The starting design is a nanobody that sits against a helical, largely acidic surface of an archaeal nucleotide pyrophosphohydrolase, mainly through its CDR2 and CDR3 loops.

Target sequence: MDLKYIQEKMKELYYVKDSERGVYATFTWLVEEVGELAEALLSKNKDSLEEELADVLAWTVSVANLVGIDLEEALRKKYHI

Starting nanobody: QVQLVETGGGLVQTGGSLRLSCKASGRTFSDYLMGWFRQAPGKERDFVAKIGRLLSVTTYADSVKGRFTISRDNASNMVYLLMNNLKPEDTAVYYCAARRSSGPGSEEAEAYDYWGQGTQVTVSS

Folding the sequences together gives this model.
């Protein structure tokens, strides 16, 4: 499972709703989720960490889809991987 | 493991206002993303609004944006829906709902694990 596949699946599932909400409103949910991840780390609640990390990634992908950025290409260019 | 009870429904005239309340018991409100849904006769439950548990980030359905305000008070285990400028098409049973995850997909009723009994809102023309 690669990042292009994940971006395509997230677009199939959520792009219409994310687009209706708009990029800035969608970003605010990423911020909420980063806060929830921080809480899980501080409380050392390992049952929550897997879910919070998945959700942070999911919201990040949603933002990338809304602004039309291919994340694999962006990472490859920035980090030379 | 959380029980939800809605109050504040009733009959109101077009242009009027109501505030719905949802009291949680059993487990703390602070563990849950909270949402309001509504169901008109013969229709599916439709998303109205949701609020995040930590930073209180909100999303509204387009049909209510600018008229409705969701809020929460974690100290009292309450979530509220302030409904202003009510219209006949807002007539529905309103449900409070809860889920643990704030991930994508929480604008669908199927994503919520706990539900209240509902409170009737009727907007007369």
């Amino acid at each position: 499972m690669d990042l292009k596949y994940i971006q395509e699946k997230m677009k199939e599932l959520y792009y219409v709703k994310d687009s209706e909400r708009g990029v800035y409103a969608t970003f605010t949910w990423l911020v909420e989720e980063v806060g929830e991840l921080a809480e899980a780390l501080l409380s050392k609640n390992k049952d929550s960490l897997e879910e919070e990390l998945a959700d942070v990634l999911a919201w990040t992908v949603s933002v990338a889809n809304l602004v039309g950025i291919d994340l694999e290409e962006a990472l490859r260019k920035k980090y030379h991987i | 493991q959380v029980q939800l009870v809605e109050t504040g429904g009733g009959l109101v005239q077009t242009g009027g206002s109501l505030r719905l309340s949802c009291k949680a018991s059993g487990r703390t409100f602070s563990d849950y993303l909270m949402g309001w849904f509504r169901q008109a006769p013969g229709k599916e439950r439709d998303f109205v609004a949701k609020i995040g548990r930590l930073l209180s980030v909100t999303t509204y359905a387009d049909s209510v944006k600018g008229r409705f305000t969701i809020s929460r008070d974690n100290a009292s285990n309450m979530v509220y829906l302030l409904m202003n400028n009510l219209k006949p098409e807002d007539t529905a049973v309103y449900y409070c709902a809860a889920r643990r995850s704030s991930g994508p997909g929480s604008e669908e009723a199927e994503a919520y694990d706990y539900w209240g009994q509902g409170t009737q809102v009727t907007v007369s023309s």

Positions run sequentially along each chain, without antibody numbering. CDR2 lies across target W29 and offers backbone hydrogen bonds to target E32. CDR3 sets P104 among target M10, Y14, A58 and W59, and forms salt bridges with target K17 and R21. Every structure and verdict here comes from computed predictions of the interface, not from measurements of binding. Each round makes replacements in the working design, the best nanobody so far.

Problem: What follows from I to L at position 51, G to R at position 52 and S to A at position 102?

Solution: The variant ranks far worse and has no reliable pose. Alanine lacks the hydroxyl with which binder S102 bonds to target E36, and arginine may crowd target W29 and E32. Either could contribute.

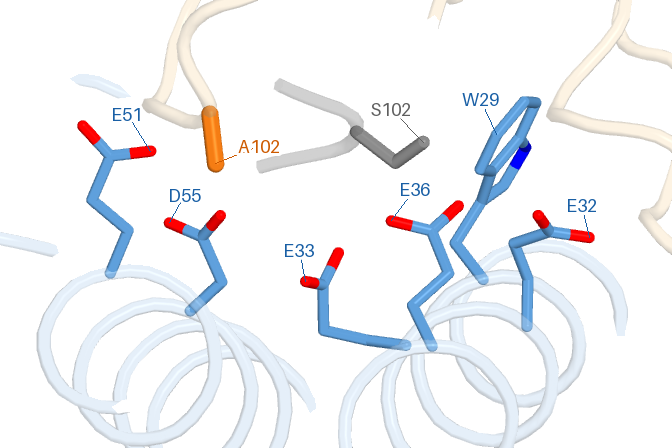
S to A at position 102, overlaid on the earlier pose, with the old side chain gray, the new orange, and target residues including W29 and E36 blue. Only one of the repeated predictions is pictured each time, with dashes for its possible hydrogen bonds; a bond that most other predictions lack is treated as absent in the text.

Problem: How does the nanobody fare with K to W at position 50, T to A at position 59 and E to W at position 107?

Solution: It ranks far worse and cannot be placed with confidence. Removing binder K50 should ease repulsion from target R21, but the other replacements remove side chains that hydrogen-bond to target W29 and pair with that same arginine. Two tryptophans may also be hard to fit.

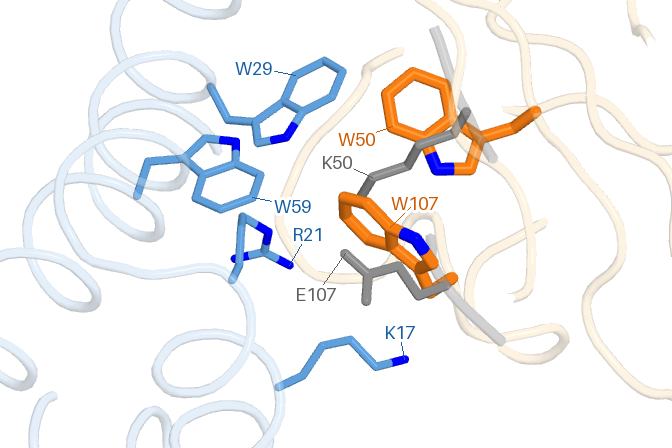
E to W at position 107 and K to W at position 50, with target K17, R21, W29 and W59.

Problem: What about L to R at position 55, S to G at position 56 and G to I at position 103?

Solution: These are predicted to destabilize the complex greatly, and no clear pose emerges. Binder L55 rests against target V31 and E32, while G103 grazes target E33, D55 and W59. Lost hydrophobic packing and a crowded CDR3 are both plausible causes.

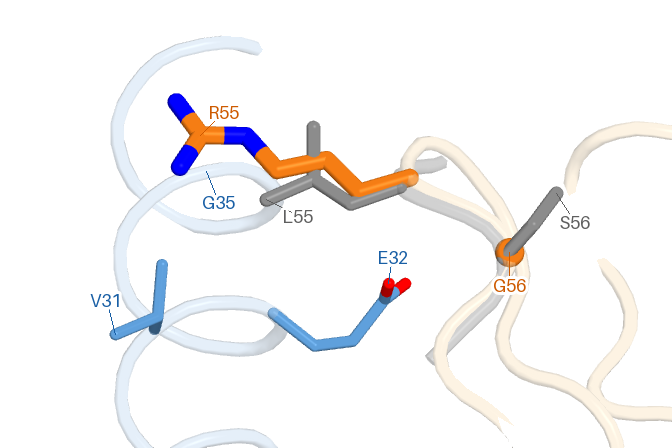
L to R at position 55 and S to G at position 56, overlaid on the earlier pose beside target V31, E32 and G35.

Problem: A round combines G to S at position 52, T to V at position 59 and S to D at position 102. What happens?

Solution: It ranks far worse, with its placement uncertain. Valine cannot make the side-chain hydrogen bond of binder T59 to target W29. Aspartate puts a negative charge where binder S102 bonds to target E36, which probably causes repulsion.

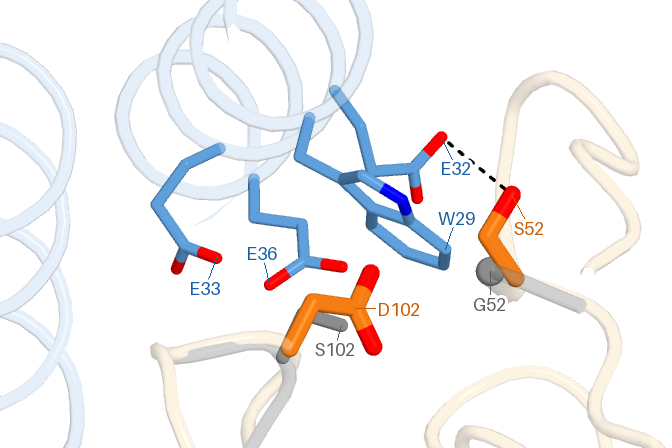
S to D at position 102 and G to S at position 52, with target W29, E32, E33 and E36.

Problem: What comes of R to H at position 53 with E to W at position 107?

Solution: The pair ranks far worse and yields no dependable structure. Binder R53 forms salt bridges with target E36 and E39, as binder E107 does with target R21. Giving up charge pairs in both loops at once may be the cost.

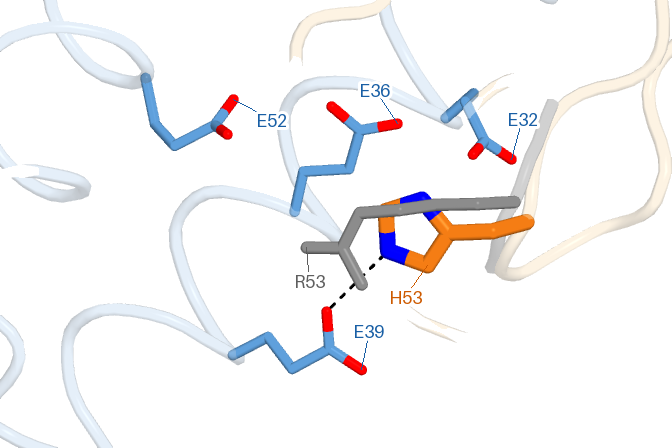
R to H at position 53, with target E32, E36, E39 and E52.

Problem: How do R to L at position 53 and P to L at position 104 compare with the working design?

Solution: They rank worse. Binder L53 keeps the backbone bond to target E32 and the packing against E36, but loses both salt bridges without gaining a polar side-chain contact. Binder L104 touches the same four residues as proline, though it may hold the loop less rigidly.

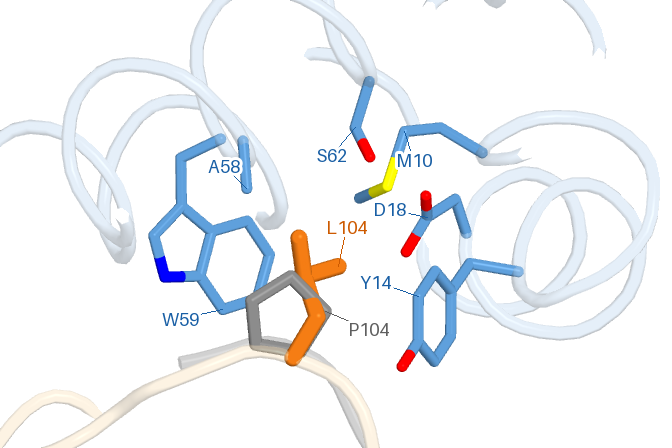
P to L at position 104, with target M10, Y14, A58 and W59.

Problem: Suppose the replacements are G to S at position 52, L to D at position 55 and E to D at position 107. What then?

Solution: A large destabilization is predicted, without a trustworthy pose. Position 55 trades leucine packing for a negative charge near target E32, a likely mismatch. The shorter acid at 107 may also struggle to reach target R21.

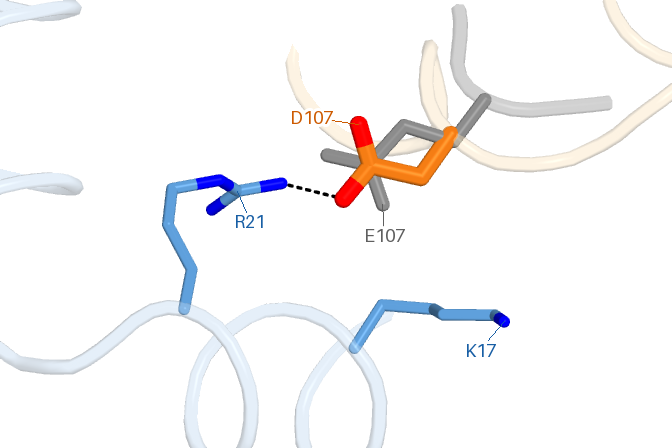
E to D at position 107, with target K17 and R21.

Problem: How does CDR3 take S to N at position 101, G to W at position 105 and E to D at position 107?

Solution: The design ranks far worse, and its position is unresolved. The replacements alter the hydrogen-bond partner of target D55, add bulk near target Y14 and shorten the partner of target R21. Their effects cannot be separated.

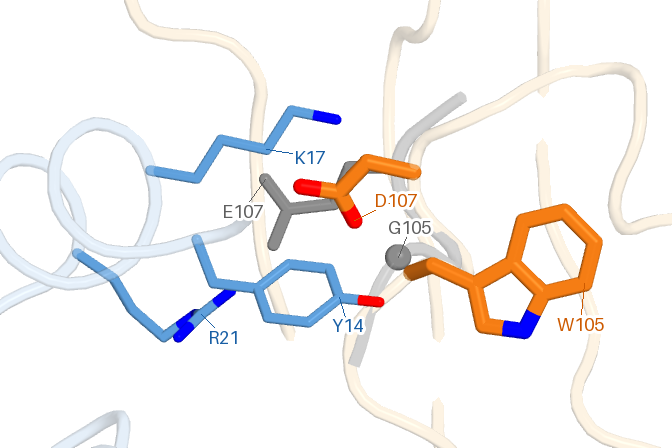
G to W at position 105 and E to D at position 107, with target Y14, K17 and R21.

Problem: What is the effect of L to F at position 54 and V to P at position 57?

Solution: The variant ranks worse. Packing at position 54 shifts from target G35 and E36 to E32 and G35, while proline keeps valine's partners. Binder L55 stops packing against target E32, binder T59 leaves target R21, and binder D31 nears the like-charged target E39, suggesting a less comfortable fit.

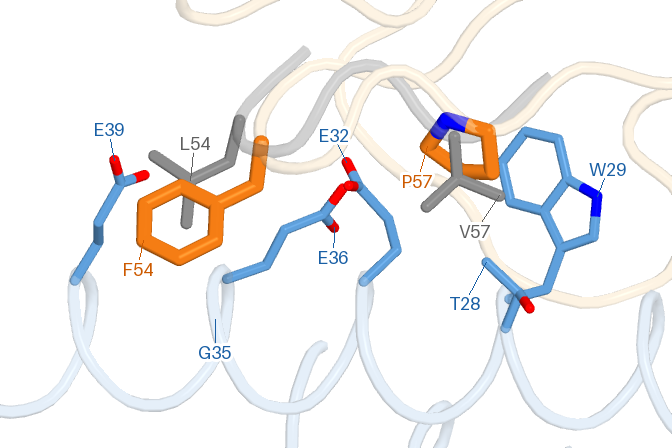
L to F at position 54 and V to P at position 57, with target T28, W29, E32, G35 and E36.

Problem: Where do L to N at position 54 and G to L at position 103 leave the design?

Solution: It ranks far worse, with no convincing placement. Polar asparagine may be a poor substitute for leucine against target G35 and E36. Position 103 again acquires a side chain where there may be little room.

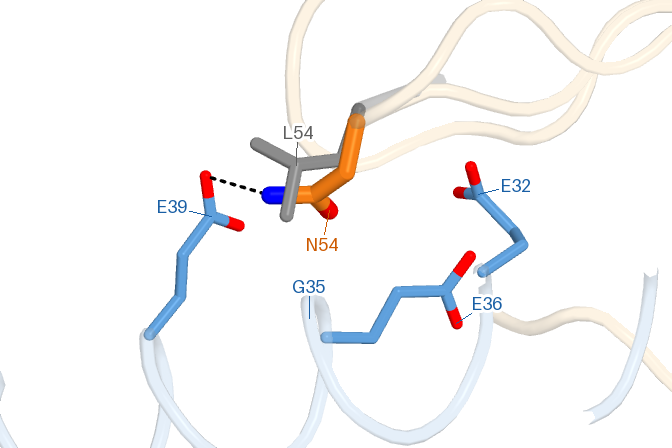
L to N at position 54, with target E32, G35, E36 and E39.

Problem: What results from K to F at position 50 and P to V at position 104?

Solution: The pair is predicted to destabilize the complex. The contacts do not explain why: binder F50 still meets target W29 and sheds the repulsion from target R21, while binder V104 keeps all of proline's partners. Lost loop rigidity is one possibility.

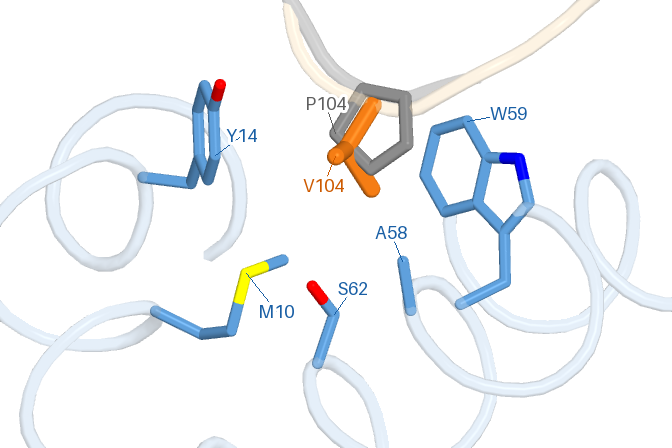
P to V at position 104, with target M10, Y14, A58 and W59.

Problem: What about G to A at position 52 and G to N at position 105?

Solution: This ranks better and becomes the working design. Alanine packs against target W29 and E32, which glycine only brushes, so its methyl group probably fills a small gap. Binder N105 stays marginal to target Y14. Nearby, binder L54 gains packing with target E32 and E39, while binder V57 loses it with E32.

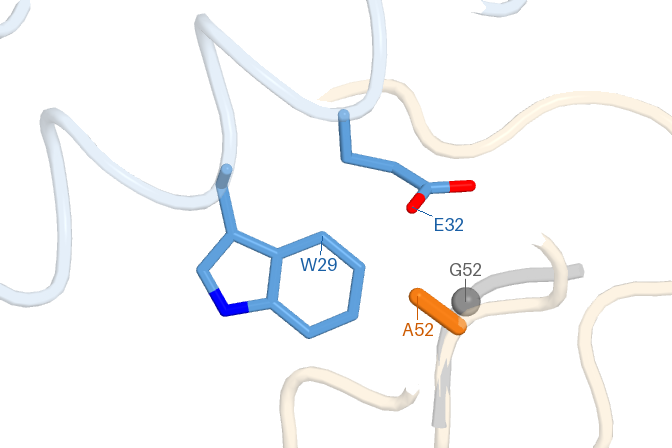
G to A at position 52, with target W29 and E32.

Problem: How does this working design respond to A to G at position 52, S to G at position 101 and N to F at position 105?

Solution: The result ranks worse. Binder F105 now lies against target Y14, but the alanine packing disappears, as does the hydrogen bond from binder S101 to target D55. Those losses seem to outweigh the new aromatic contact.

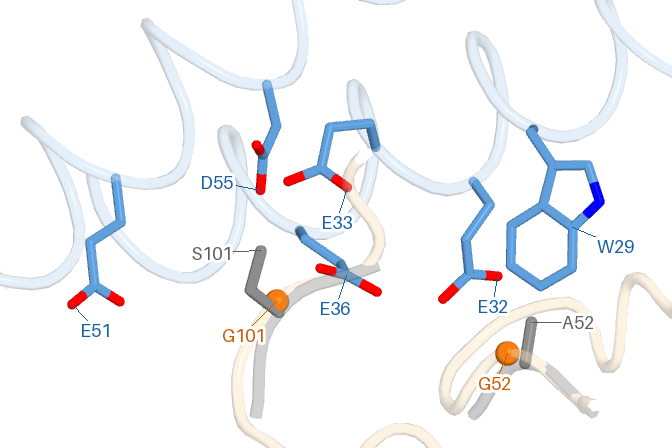
S to G at position 101 and A to G at position 52, with target W29, E32, E36 and D55.

Problem: What follows from R to M at position 100 and G to V at position 103?

Solution: Strong destabilization is predicted, and the pose is indeterminate. Binder R100 hardly reaches target E36, though its charge may suit the acidic surroundings. Branched valine could obstruct the loop's approach to target D55 and W59.

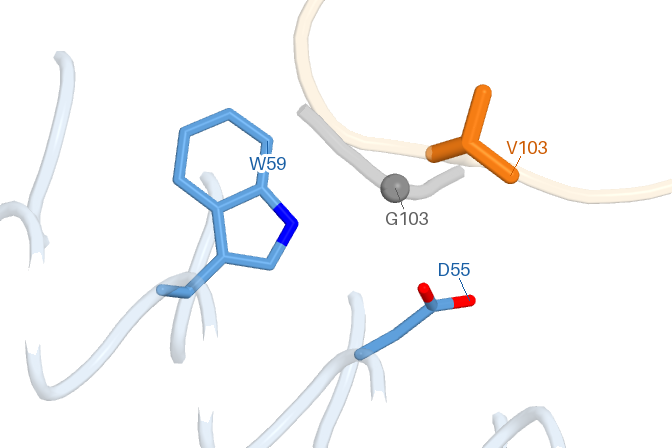
G to V at position 103, with target D55 and W59.

Problem: How does CDR2 take R to Y at position 53, L to I at position 54 and S to R at position 56?

Solution: The variant ranks better, and all three replacements enter the working design. Tyrosine gives up arginine's salt bridges but still packs against target E36 and adds a hydrogen bond to target E52. Binder I54 keeps leucine's contacts except target E39, and binder R56 only skims target E32. Binder S101 gains bonds to target E33 and E52, and the repulsion between binder K50 and target R21 goes, although binder D31 nears target E39. The wider hydrogen-bond network may repay the lost charge pairs.

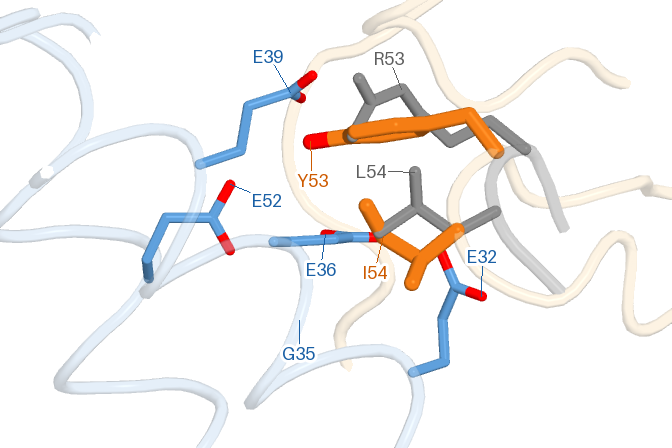
L to I at position 54 and R to Y at position 53, with target E32, G35, E36, E39 and E52.

Problem: What happens with Y to L at position 53 and L to P at position 55?

Solution: The design ranks far worse and lacks a credible pose. Leucine cannot reproduce tyrosine's bond to target E52. Proline has no backbone NH, so it probably breaks the bond from position 55 to target E32.

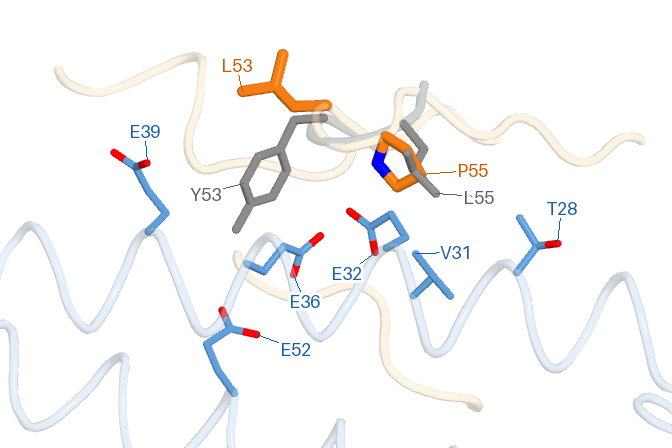
L to P at position 55 and Y to L at position 53, with target V31, E32, E36 and E52.

Problem: How do L to I at position 55 and T to K at position 58 fare?

Solution: They rank worse, with little local explanation. Isoleucine retains the contacts with target V31 and E32, and position 58 remains at the fringe of target W29. Farther away, binder S101 loses its bond to target E52, which may contribute.

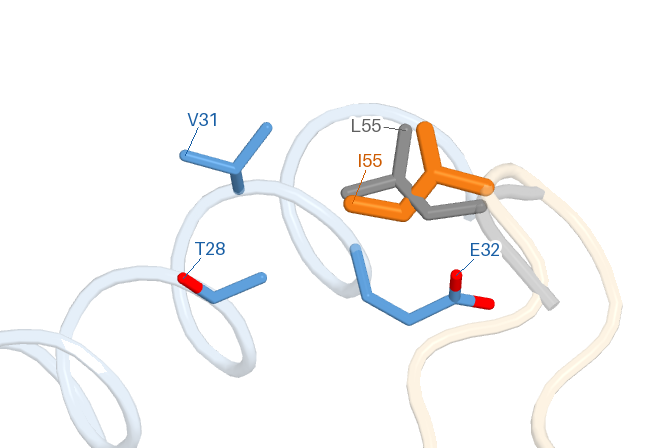
L to I at position 55, with target T28, V31 and E32.

Problem: What comes of S to L at position 101, P to Q at position 104 and E to N at position 108?

Solution: Together they are predicted to destabilize the complex severely. Leucine packs against target E51 and E52 in place of serine's bonds to E33, E52 and D55. Glutamine bonds to target S62 and the A58 backbone but no longer packs against M10 or A58. Position 108 loses what is by now only a faint contact with target Y14. Binder S102 and G103 also lose backbone bonds, suggesting that the loop's polar network is disrupted.

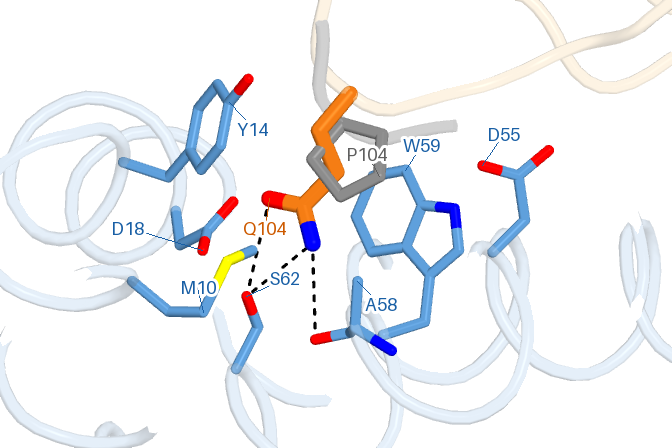
P to Q at position 104, with target M10, Y14, A58, W59 and S62.

Problem: What is the effect of R to Y at position 100 and G to D at position 103?

Solution: The variant ranks far worse and cannot be reliably positioned. In the working design, the G103 backbone bonds to target D55, so aspartate there would probably face a like charge. Removing binder R100 from near target E36 and E52 may compound this.

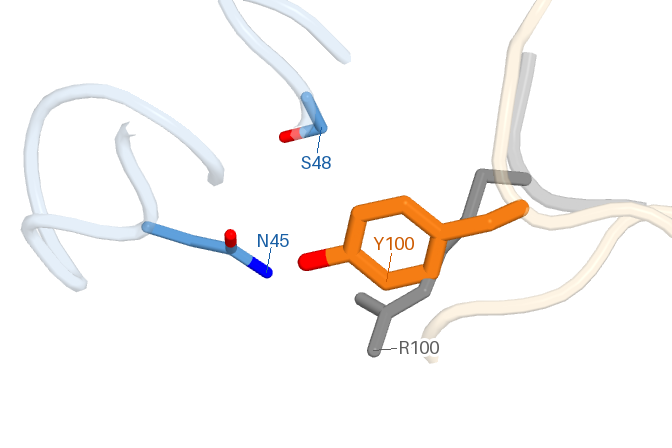
R to Y at position 100, overlaid on the earlier pose beside target N45 and S48.

The best design overall carries A52, Y53, I54, R56 and N105. It ranks far better than the start, and its predicted interface is moderately confident.

Final nanobody: QVQLVETGGGLVQTGGSLRLSCKASGRTFSDYLMGWFRQAPGKERDFVAKIAYILRVTTYADSVKGRFTISRDNASNMVYLLMNNLKPEDTAVYYCAARRSSGPNSEEAEAYDYWGQGTQVTVSS

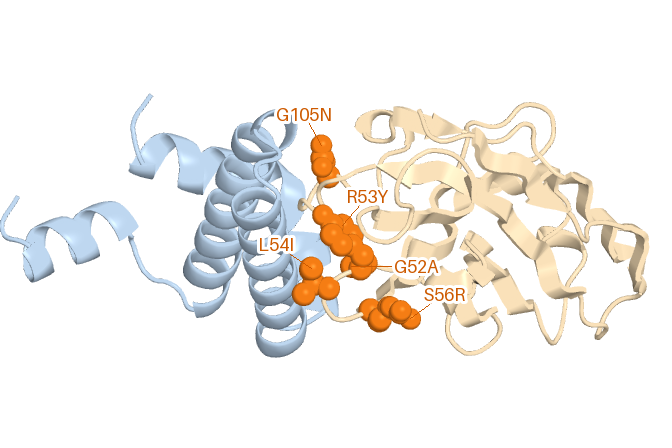
The final complex, with the target pale blue, the binder pale orange and the side chains that differ from the start as orange spheres.

Because every round combines replacements, preferences at single positions are inferences. In CDR2, the predictions favor backbone bonds from positions 53 to 55 to target E32, with nonpolar I54, L55 and V57 against the helix. They favor a small alanine at 52, joining binder L33, K50 and T59 around target W29. Position 53 suits a long side chain that both packs and donates a hydrogen bond to a glutamate; it need not be charged.

In CDR3, the predictions favor serines at 101 and 102 to bond with the target's acids, glycine at 103 for a close approach, and proline at 104 against target M10, Y14, A58 and W59. They weigh against acids at binder positions 55, 102 and 103, proline at 55, added bulk at 103, and trading the hydrogen bonds at 53 or 101 for nonpolar contact alone.